Notes on a designed minibinder for an ABM domain-containing protein

Target, an ABM domain-containing protein from Solirubrobacterales bacterium (possibly one domain of a longer protein): MAVGLRIKFEGGTQEQYDALHSHMGVDQNPPQGLIFHSAGPIEGGWGVIDFWQSREAFDRFVQSRLQPALQELGDRTMQTPPDVREFPVHNITKP
Starting design, a 94-residue minibinder: MKKDEDLTPEDVKQAVVTLTMMIFDAIVVGYEKGKSKKEILAKIKEIKAQFPPRVLKGLEEFMKMLKNVGVHQEMDKLMDLSDEKAKAKAAANQ

Structure prediction before any mutation:
Amino acid sequence: MAVGLRIKFEGGTQEQYDALHSHMGVDQNPPQGLIFHSAGPIEGGWGVIDFWQSREAFDRFVQSRLQPALQELGDRTMQTPPDVREFPVHNITKP
Amino acid sequence: MKKDEDLTPEDVKQAVVTLTMMIFDAIVVGYEKGKSKKEILAKIKEIKAQFPPRVLKGLEEFMKMLKNVGVHQEMDKLMDLSDEKAKAKAAANQ
């Protein structure tokens, strides 16, 4: 079942996000199960709103790609753990 | 933020992204906290008040695109779900 994810990086900046996004190669190698990705500044830091085909697909991406990238980049990217919140999605279809 | 007359087209595009993300964040956080739809919309109004008219116009155009991919509709549904949570909580407390 499709899910929404709200991810907040407290104090995160565009430069930190761009380093992370580029390092993971998301544009060249989109994660399996990603439906929609958006990112930008929010109150208190940097925000991401995603739609995924399943929570399991998101969790695999976090474990296999996101967490290793955060560790490898260290202070070149966001250093605080992201706040991840799931929200329900009724029906979303890739355009 | 620069005054409205000093914004370049790139400044406007960047600010529209910021505004959109702040709105989406407010909706999801409101849902998490069980806020009514009225409360979420009031927060959105406060957020929009921080942005000049050219950015607010750009938001309107960007929201049309998000409707085409279904994202706008899912955010609207999330506010309705939050409102139902708020109603249920209020009823349980009476």

The site on the target combines strands with a loop near the chain's end. The strand residues are R6, I35, F36, S38, A39, G40, P41, G47, V48, I49, F51, R85 and F87; the loop residues are I42, P88, V89, H90, N91, I92 and P95. Much of this surface is greasy or aromatic, with glycines that leave room for a partner's side chains, and R6 and R85 add positive charge.

The starting binder meets it mainly with helix 1 and helix 4. On helix 1, M21 lies over the target's S38, A39, G40, G47, V48 and I49, F24 rests on I49, D25 forms a salt bridge with R6, and Y31 covers F87 and P88. On helix 4, L66 and V71 reach F36, E74 sits at the loop from V89 to N91, and M75, L78 and L81 line up along F87 and P88. From helix 2, the binder's K43 pairs with the target's E43.

All structures here are computed models, and each verdict on binding comes from a predicted interface score, not from a measurement. Each step is compared with the reference, the best design so far by that score.

Step 1 is the mutation E74Q, on helix 4 of the binder. Predicted affinity is lower, and the reference stays as it is. In the reference, the E74 side chain hydrogen-bonds to the target's backbone at H90 and N91 and touches F51, V89 and N91. Q74 keeps the backbone bond at N91 but not the one at H90, and it touches I92 instead of N91. Glutamine is about the same size as glutamate but has no charge, so the likely cost is the lost charge together with a weaker hold on the loop.

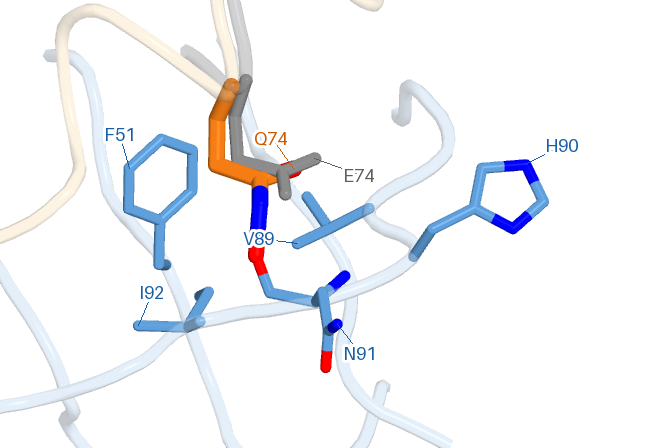
Close-up of E74Q, with the old side chain in gray, the new one in orange and the target's F51, V89, H90, N91 and I92 in blue. Here and below, any dashes link polar atoms that lie close in one sampled model; the description keeps to bonds found in a majority of the models.

Step 2 is N93K, near the binder's C-terminal end. The score is essentially level with the reference, which is kept. Neither the asparagine nor the lysine makes a steady contact with the target. A change from a neutral to a positive side chain probably matters little where nothing on the target is within reach.

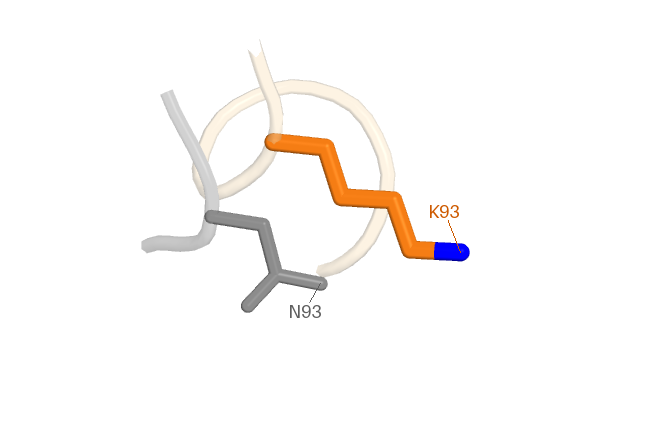
Close-up of N93K, where no target residue is close enough to be drawn.

Step 3 is M75I, one position along helix 4 from E74. The mutant is predicted to bind more weakly, so it is not carried forward. M75 lies against the target's F87, while I75 loses that contact and only grazes F51. Elsewhere, the binder's E32 gains a salt bridge with R85, yet the score still falls. Isoleucine is shorter and branched, and it probably can't reach the aromatic ring as the long, flexible methionine does.

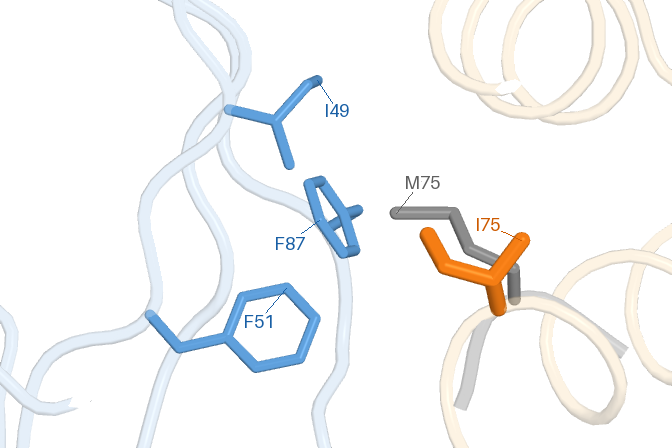
Close-up of M75I with the target's I49, F51 and F87.

Step 4 is V29Q, on helix 1. This one is inferior by the score, and the reference is unchanged. V29 makes only marginal contact with the target's R6 and R85, whereas Q29 rests more firmly on R6. On contacts alone the mutation looks harmless or even useful, so they don't explain the drop.

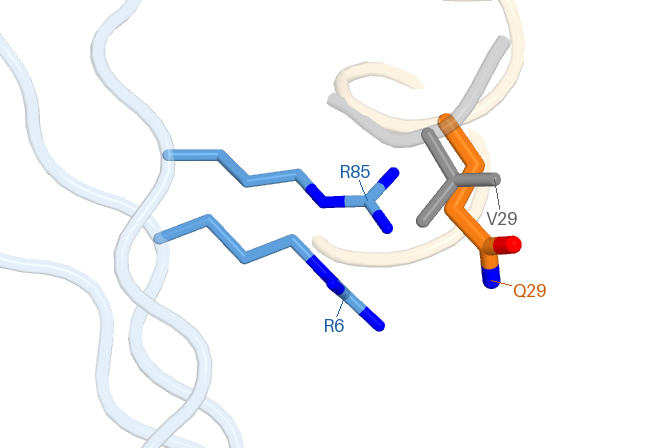
Close-up of V29Q with the target's R6 and R85.

Step 5 is Y31H, further along helix 1. It is expected to hurt binding, and Y31 stays in the reference. Tyrosine touches both F87 and P88 of the target; histidine keeps P88 and loses F87. Histidine's ring is smaller and more polar, which probably makes it a poorer cover for this greasy pair.

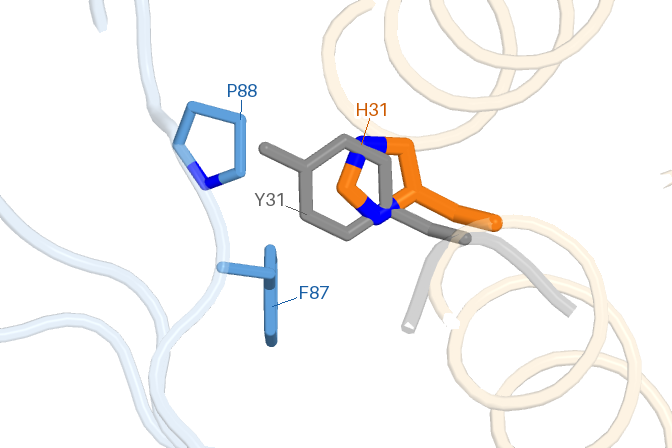
Close-up of Y31H with the target's F87 and P88.

Step 6 is L81A, towards the far end of helix 4. Predicted affinity drops, and the leucine is retained. L81 sits against the target's P88, and A81 has no steady contact at all. The binder's Y31 also loses its contact with F87 in this model. Alanine is probably just too small to fill the space beside the proline.

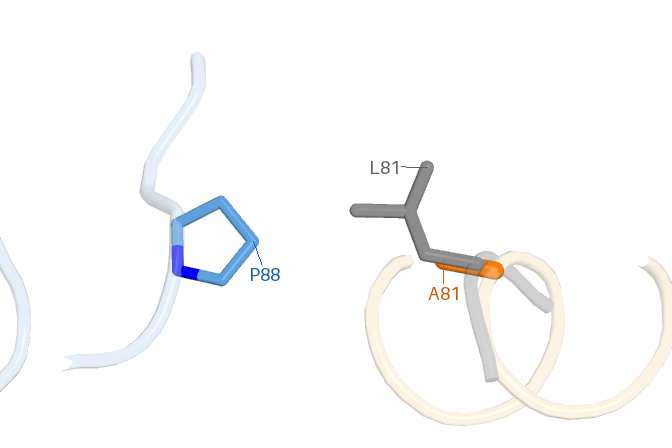
Close-up of L81A with the target's P88.

Step 7 is M21Y, at the middle of helix 1's contact with the strands. The mutant is predicted to bind much more weakly, and M21 remains. Y21 gains a hydrogen bond to the target's R6 and touches R6 and I42 while keeping G47, V48 and I49, but it gives up S38, A39 and G40. Around it, the binder's V17 reaches A39, F24 reaches F51 and E32 pairs with R85, while D25 loses I42, Y31 loses F87 and K43 loses its salt bridge with the target's E43. The new bond evidently doesn't pay for the rearrangement in the model; a polar hydroxyl may suit this mostly nonpolar patch badly.

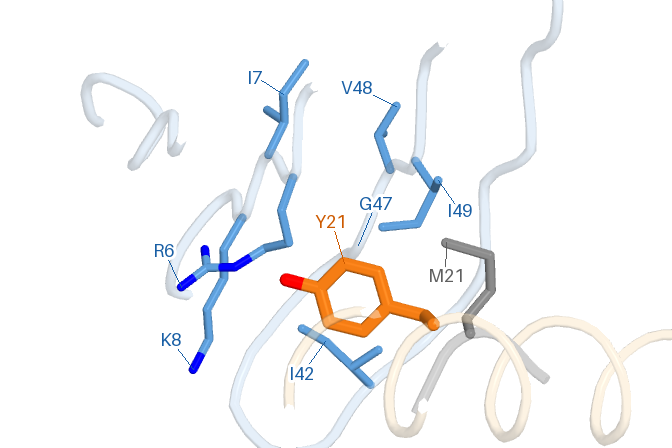
Close-up of M21Y with the target's R6, I7, K8, I42, G47, V48 and I49.

Step 8 is V71I, on helix 4. By the score it is inferior to the reference, which does not change. I71 keeps the valine's contacts with the target's F36 and F51 and adds I92. At the same time, Y31 loses F87 and L81 loses P88. The extra bulk may shift the binder slightly, gaining a little here at the expense of the contacts around F87 and P88.

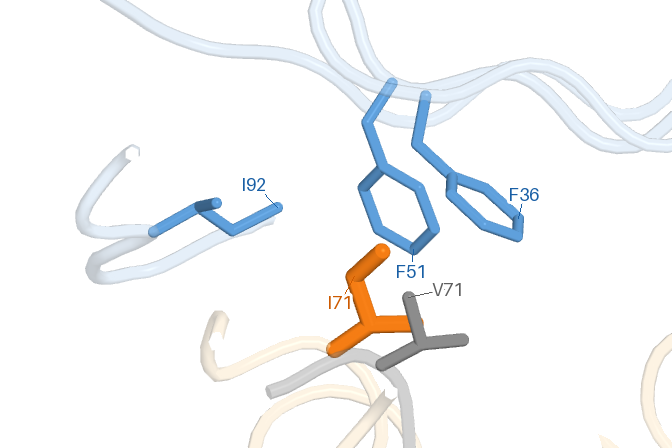
Close-up of V71I with the target's F36, F51 and I92.

Step 9 is E74L, back at the helix 4 position that faces the loop. Predicted binding is far weaker, and E74 stays. The model doesn't settle on a trustworthy placement for this complex, so no new contacts can be read from it. Leucine can neither carry the charge nor make the side-chain hydrogen bonds that glutamate makes to the backbone of H90 and N91, and that is the probable reason.

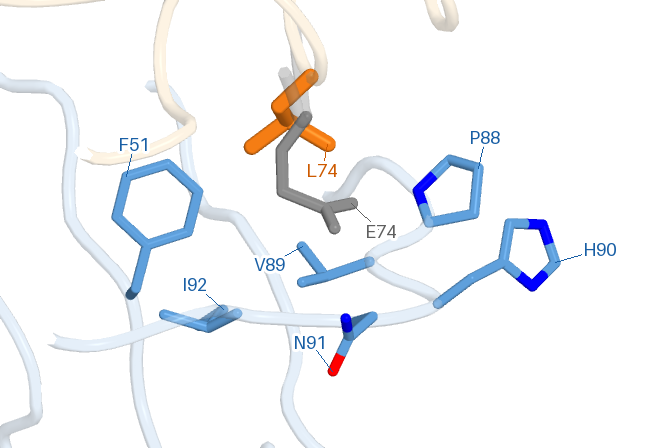
Close-up of E74L with the target's F51, P88, V89, H90, N91 and I92.

Step 10 is E74W, at the same position. The computed affinity is again far lower than the reference's, and the mutation is dropped. Here too the predicted complex is too uncertain for its contacts to be described. Tryptophan is large and aromatic and has no negative charge, so it probably can't stand in for glutamate beside the loop's backbone.

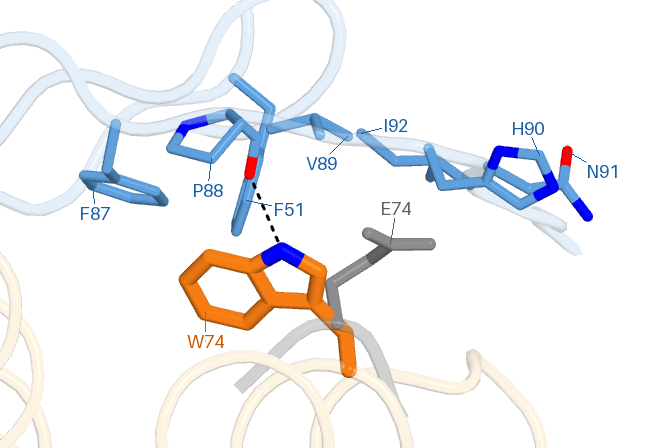
Close-up of E74W with the target's F51, F87, P88, V89, H90, N91 and I92.

Step 11 is E74M. It is predicted to bind far more weakly, and the reference keeps its glutamate. Once more there is no reliable placement from which to read contacts. Methionine is similar in length to glutamate, so size is an unlikely culprit; the missing charge and hydrogen bonds are the better guess.

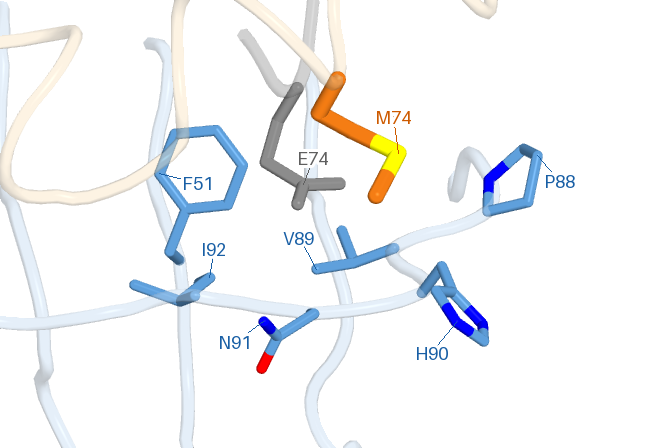
Close-up of E74M with the target's F51, P88, V89, H90, N91 and I92.

Step 12 is M21F, on helix 1. Predicted affinity is higher, and the design with F21 becomes the reference. F21 keeps every contact that M21 makes, with S38, A39, G40, G47, V48 and I49 of the target, and adds I42. Nearby, F24 gains F36, V28 gains I49 and V29 gains R6, while T18 loses P41, D25 loses I42 and Y31 loses F87. A flat, wholly nonpolar ring seems to suit this surface of small and greasy residues. Tyrosine has the same ring plus a hydroxyl and does much worse here, which points to that polar group as the trouble.

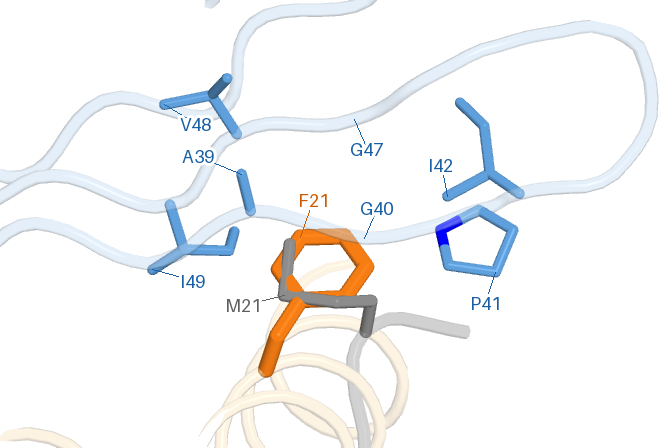
Close-up of M21F with the target's A39, G40, P41, I42, G47, V48 and I49.

Step 13 is V17G, one helical turn before F21. The mutant is predicted to bind more tightly, and G17 joins F21 in the reference. Neither valine nor glycine has a steady contact with the target. The one listed change is distant: the binder's L81 rests on P88, a contact missing from the model of the previous reference. That hardly accounts for the gain. Glycine is smaller and more flexible than valine, so a small adjustment of helix 1 is possible, but the contacts don't show one. Glycine also tends to weaken helices, a risk that an interface score may not reveal.

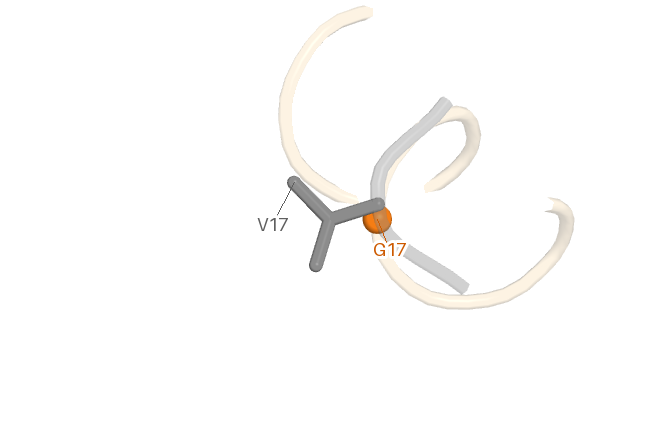
Close-up of V17G, where no target residue is close enough to be drawn.

Step 14 is E74Q again, now in the background of G17 and F21. Predicted affinity is much lower, and the glutamate stays. Q74 keeps the side-chain hydrogen bonds to the backbone of H90 and N91, keeps F51, V89, N91 and I92, and even adds contact with H90. The only listed loss is M75's contact with F87. With the hydrogen bonds still in place, the missing negative charge is the simplest suspect, though the contacts alone don't explain so large a drop.

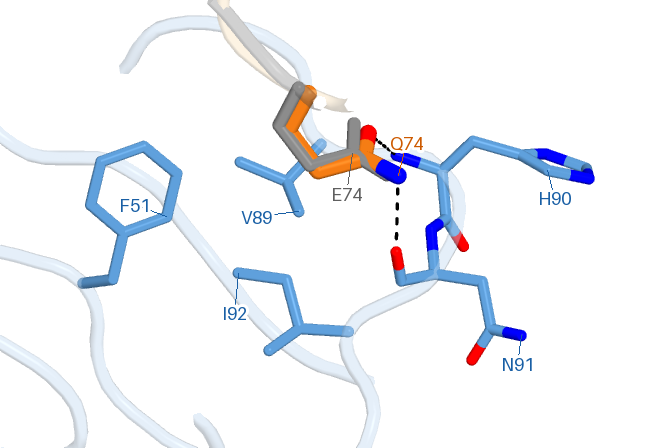
Close-up of E74Q in the later background, with the target's F51, V89, H90, N91 and I92.

Step 15 is L66P, on helix 4. The mutation is expected to help, and P66 enters the reference beside G17 and F21. L66 touches the target's F36, whereas P66 rests on P95. The place at F36 is not left empty, since the binder's T20 now touches it, and F24 gains F51. Proline is compact and rigid, and it may let helix 4 sit a little differently while helix 1 covers the aromatic residues.

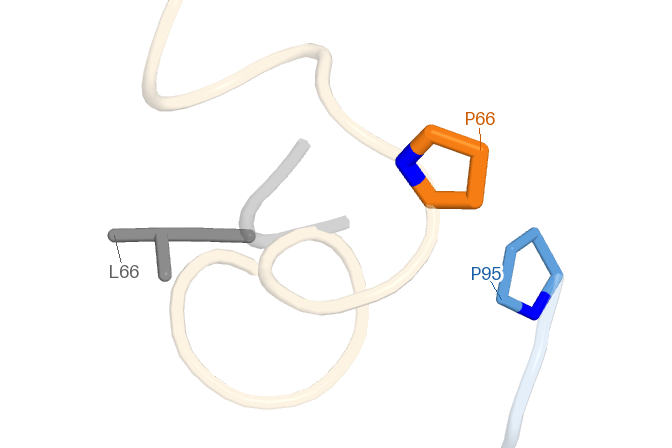
Close-up of L66P, with the old binder laid onto the new pose and the target's P95 drawn.

Step 16 is F24Y, on helix 1. The score barely distinguishes it from the reference, which is kept. Y24 holds on to F36 and I49 of the target and loses F51. The aromatic ring is preserved, which probably explains why the added hydroxyl and the lost contact cost so little.

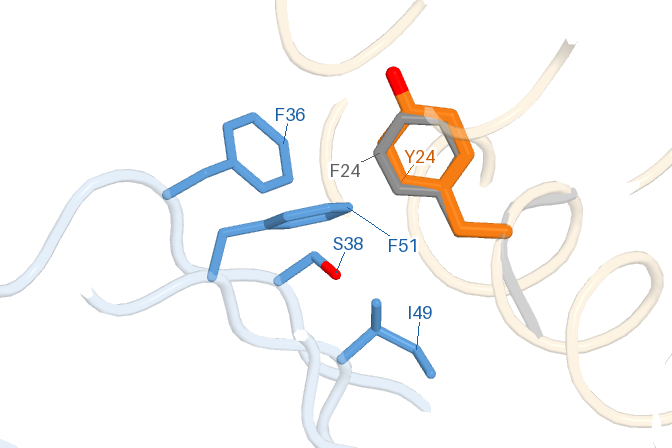
Close-up of F24Y with the target's F36, S38, I49 and F51.

Step 17 is P66V, on helix 4. It is predicted to bind far more weakly, and the proline stays. V66 swaps P95 for F36. The binder's Q14 gains a hydrogen bond to the target's own Q14, and T18 touches P41 and hydrogen-bonds to its backbone. Against that, T20 loses F36, and F21 loses S38 and A39. Valine lacks proline's rigidity, and the model appears to trade F21's broad contact for gains at the edge.

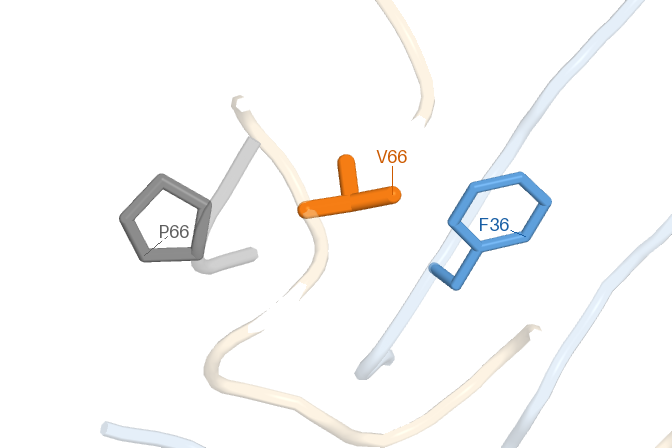
Close-up of P66V, with the old binder laid onto the new pose and the target's F36 drawn.

The best design by the score is therefore the start with V17G+M21F+L66P, and its predicted affinity is far higher than that of the starting design. Its modelled interface is confident.

Final design: MKKDEDLTPEDVKQAVGTLTFMIFDAIVVGYEKGKSKKEILAKIKEIKAQFPPRVLKGLEEFMKMPKNVGVHQEMDKLMDLSDEKAKAKAAANQ

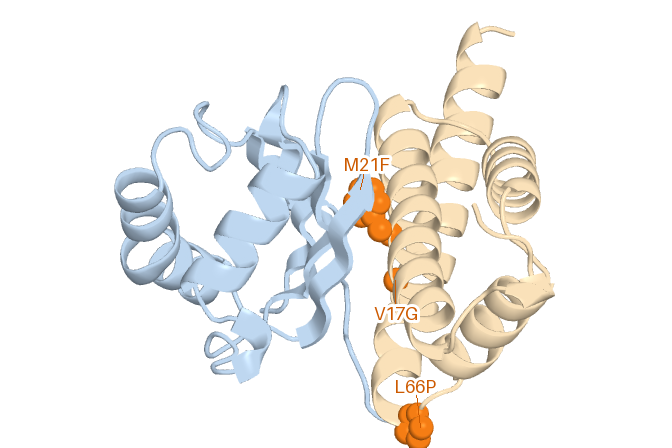
The whole final complex, with the target in pale blue, the binder in pale orange and the side chains that differ from the start as orange spheres.

What this target wants, as far as the predictions go, is a greasy helix 1 over its strands and a helix 4 that holds the loop with one acidic residue. Position 21 carries the centre of the interface: the predictions favor phenylalanine over methionine, and tyrosine is a poor choice. Position 24, which reaches F36 and I49, accepts either phenylalanine or tyrosine.

Position 74 calls for glutamate. Glutamine falls short in both backgrounds, even when its hydrogen bonds survive, and leucine, tryptophan and methionine do far worse. A charged side chain that can also bond to the backbone of H90 and N91 is the safest reading.

Around F87 and P88, the predictions favor methionine at 75, tyrosine at 31 and leucine at 81 over the shorter, smaller or more polar replacements tried. At 71, valine is preferred to isoleucine, so more bulk is not always better. Position 66 favors proline over both leucine and valine, although those two reach the aromatic F36. Valine is preferred to glutamine at 29 and glycine to valine at 17, but the contacts explain neither result. Position 93 appears free to vary.

D25's salt bridge with R6, V28's contact with R6, I49 and F87, and L78's with F87 and P88 are all present in the final model. No mutation tests them, so keeping them is sensible but unproven.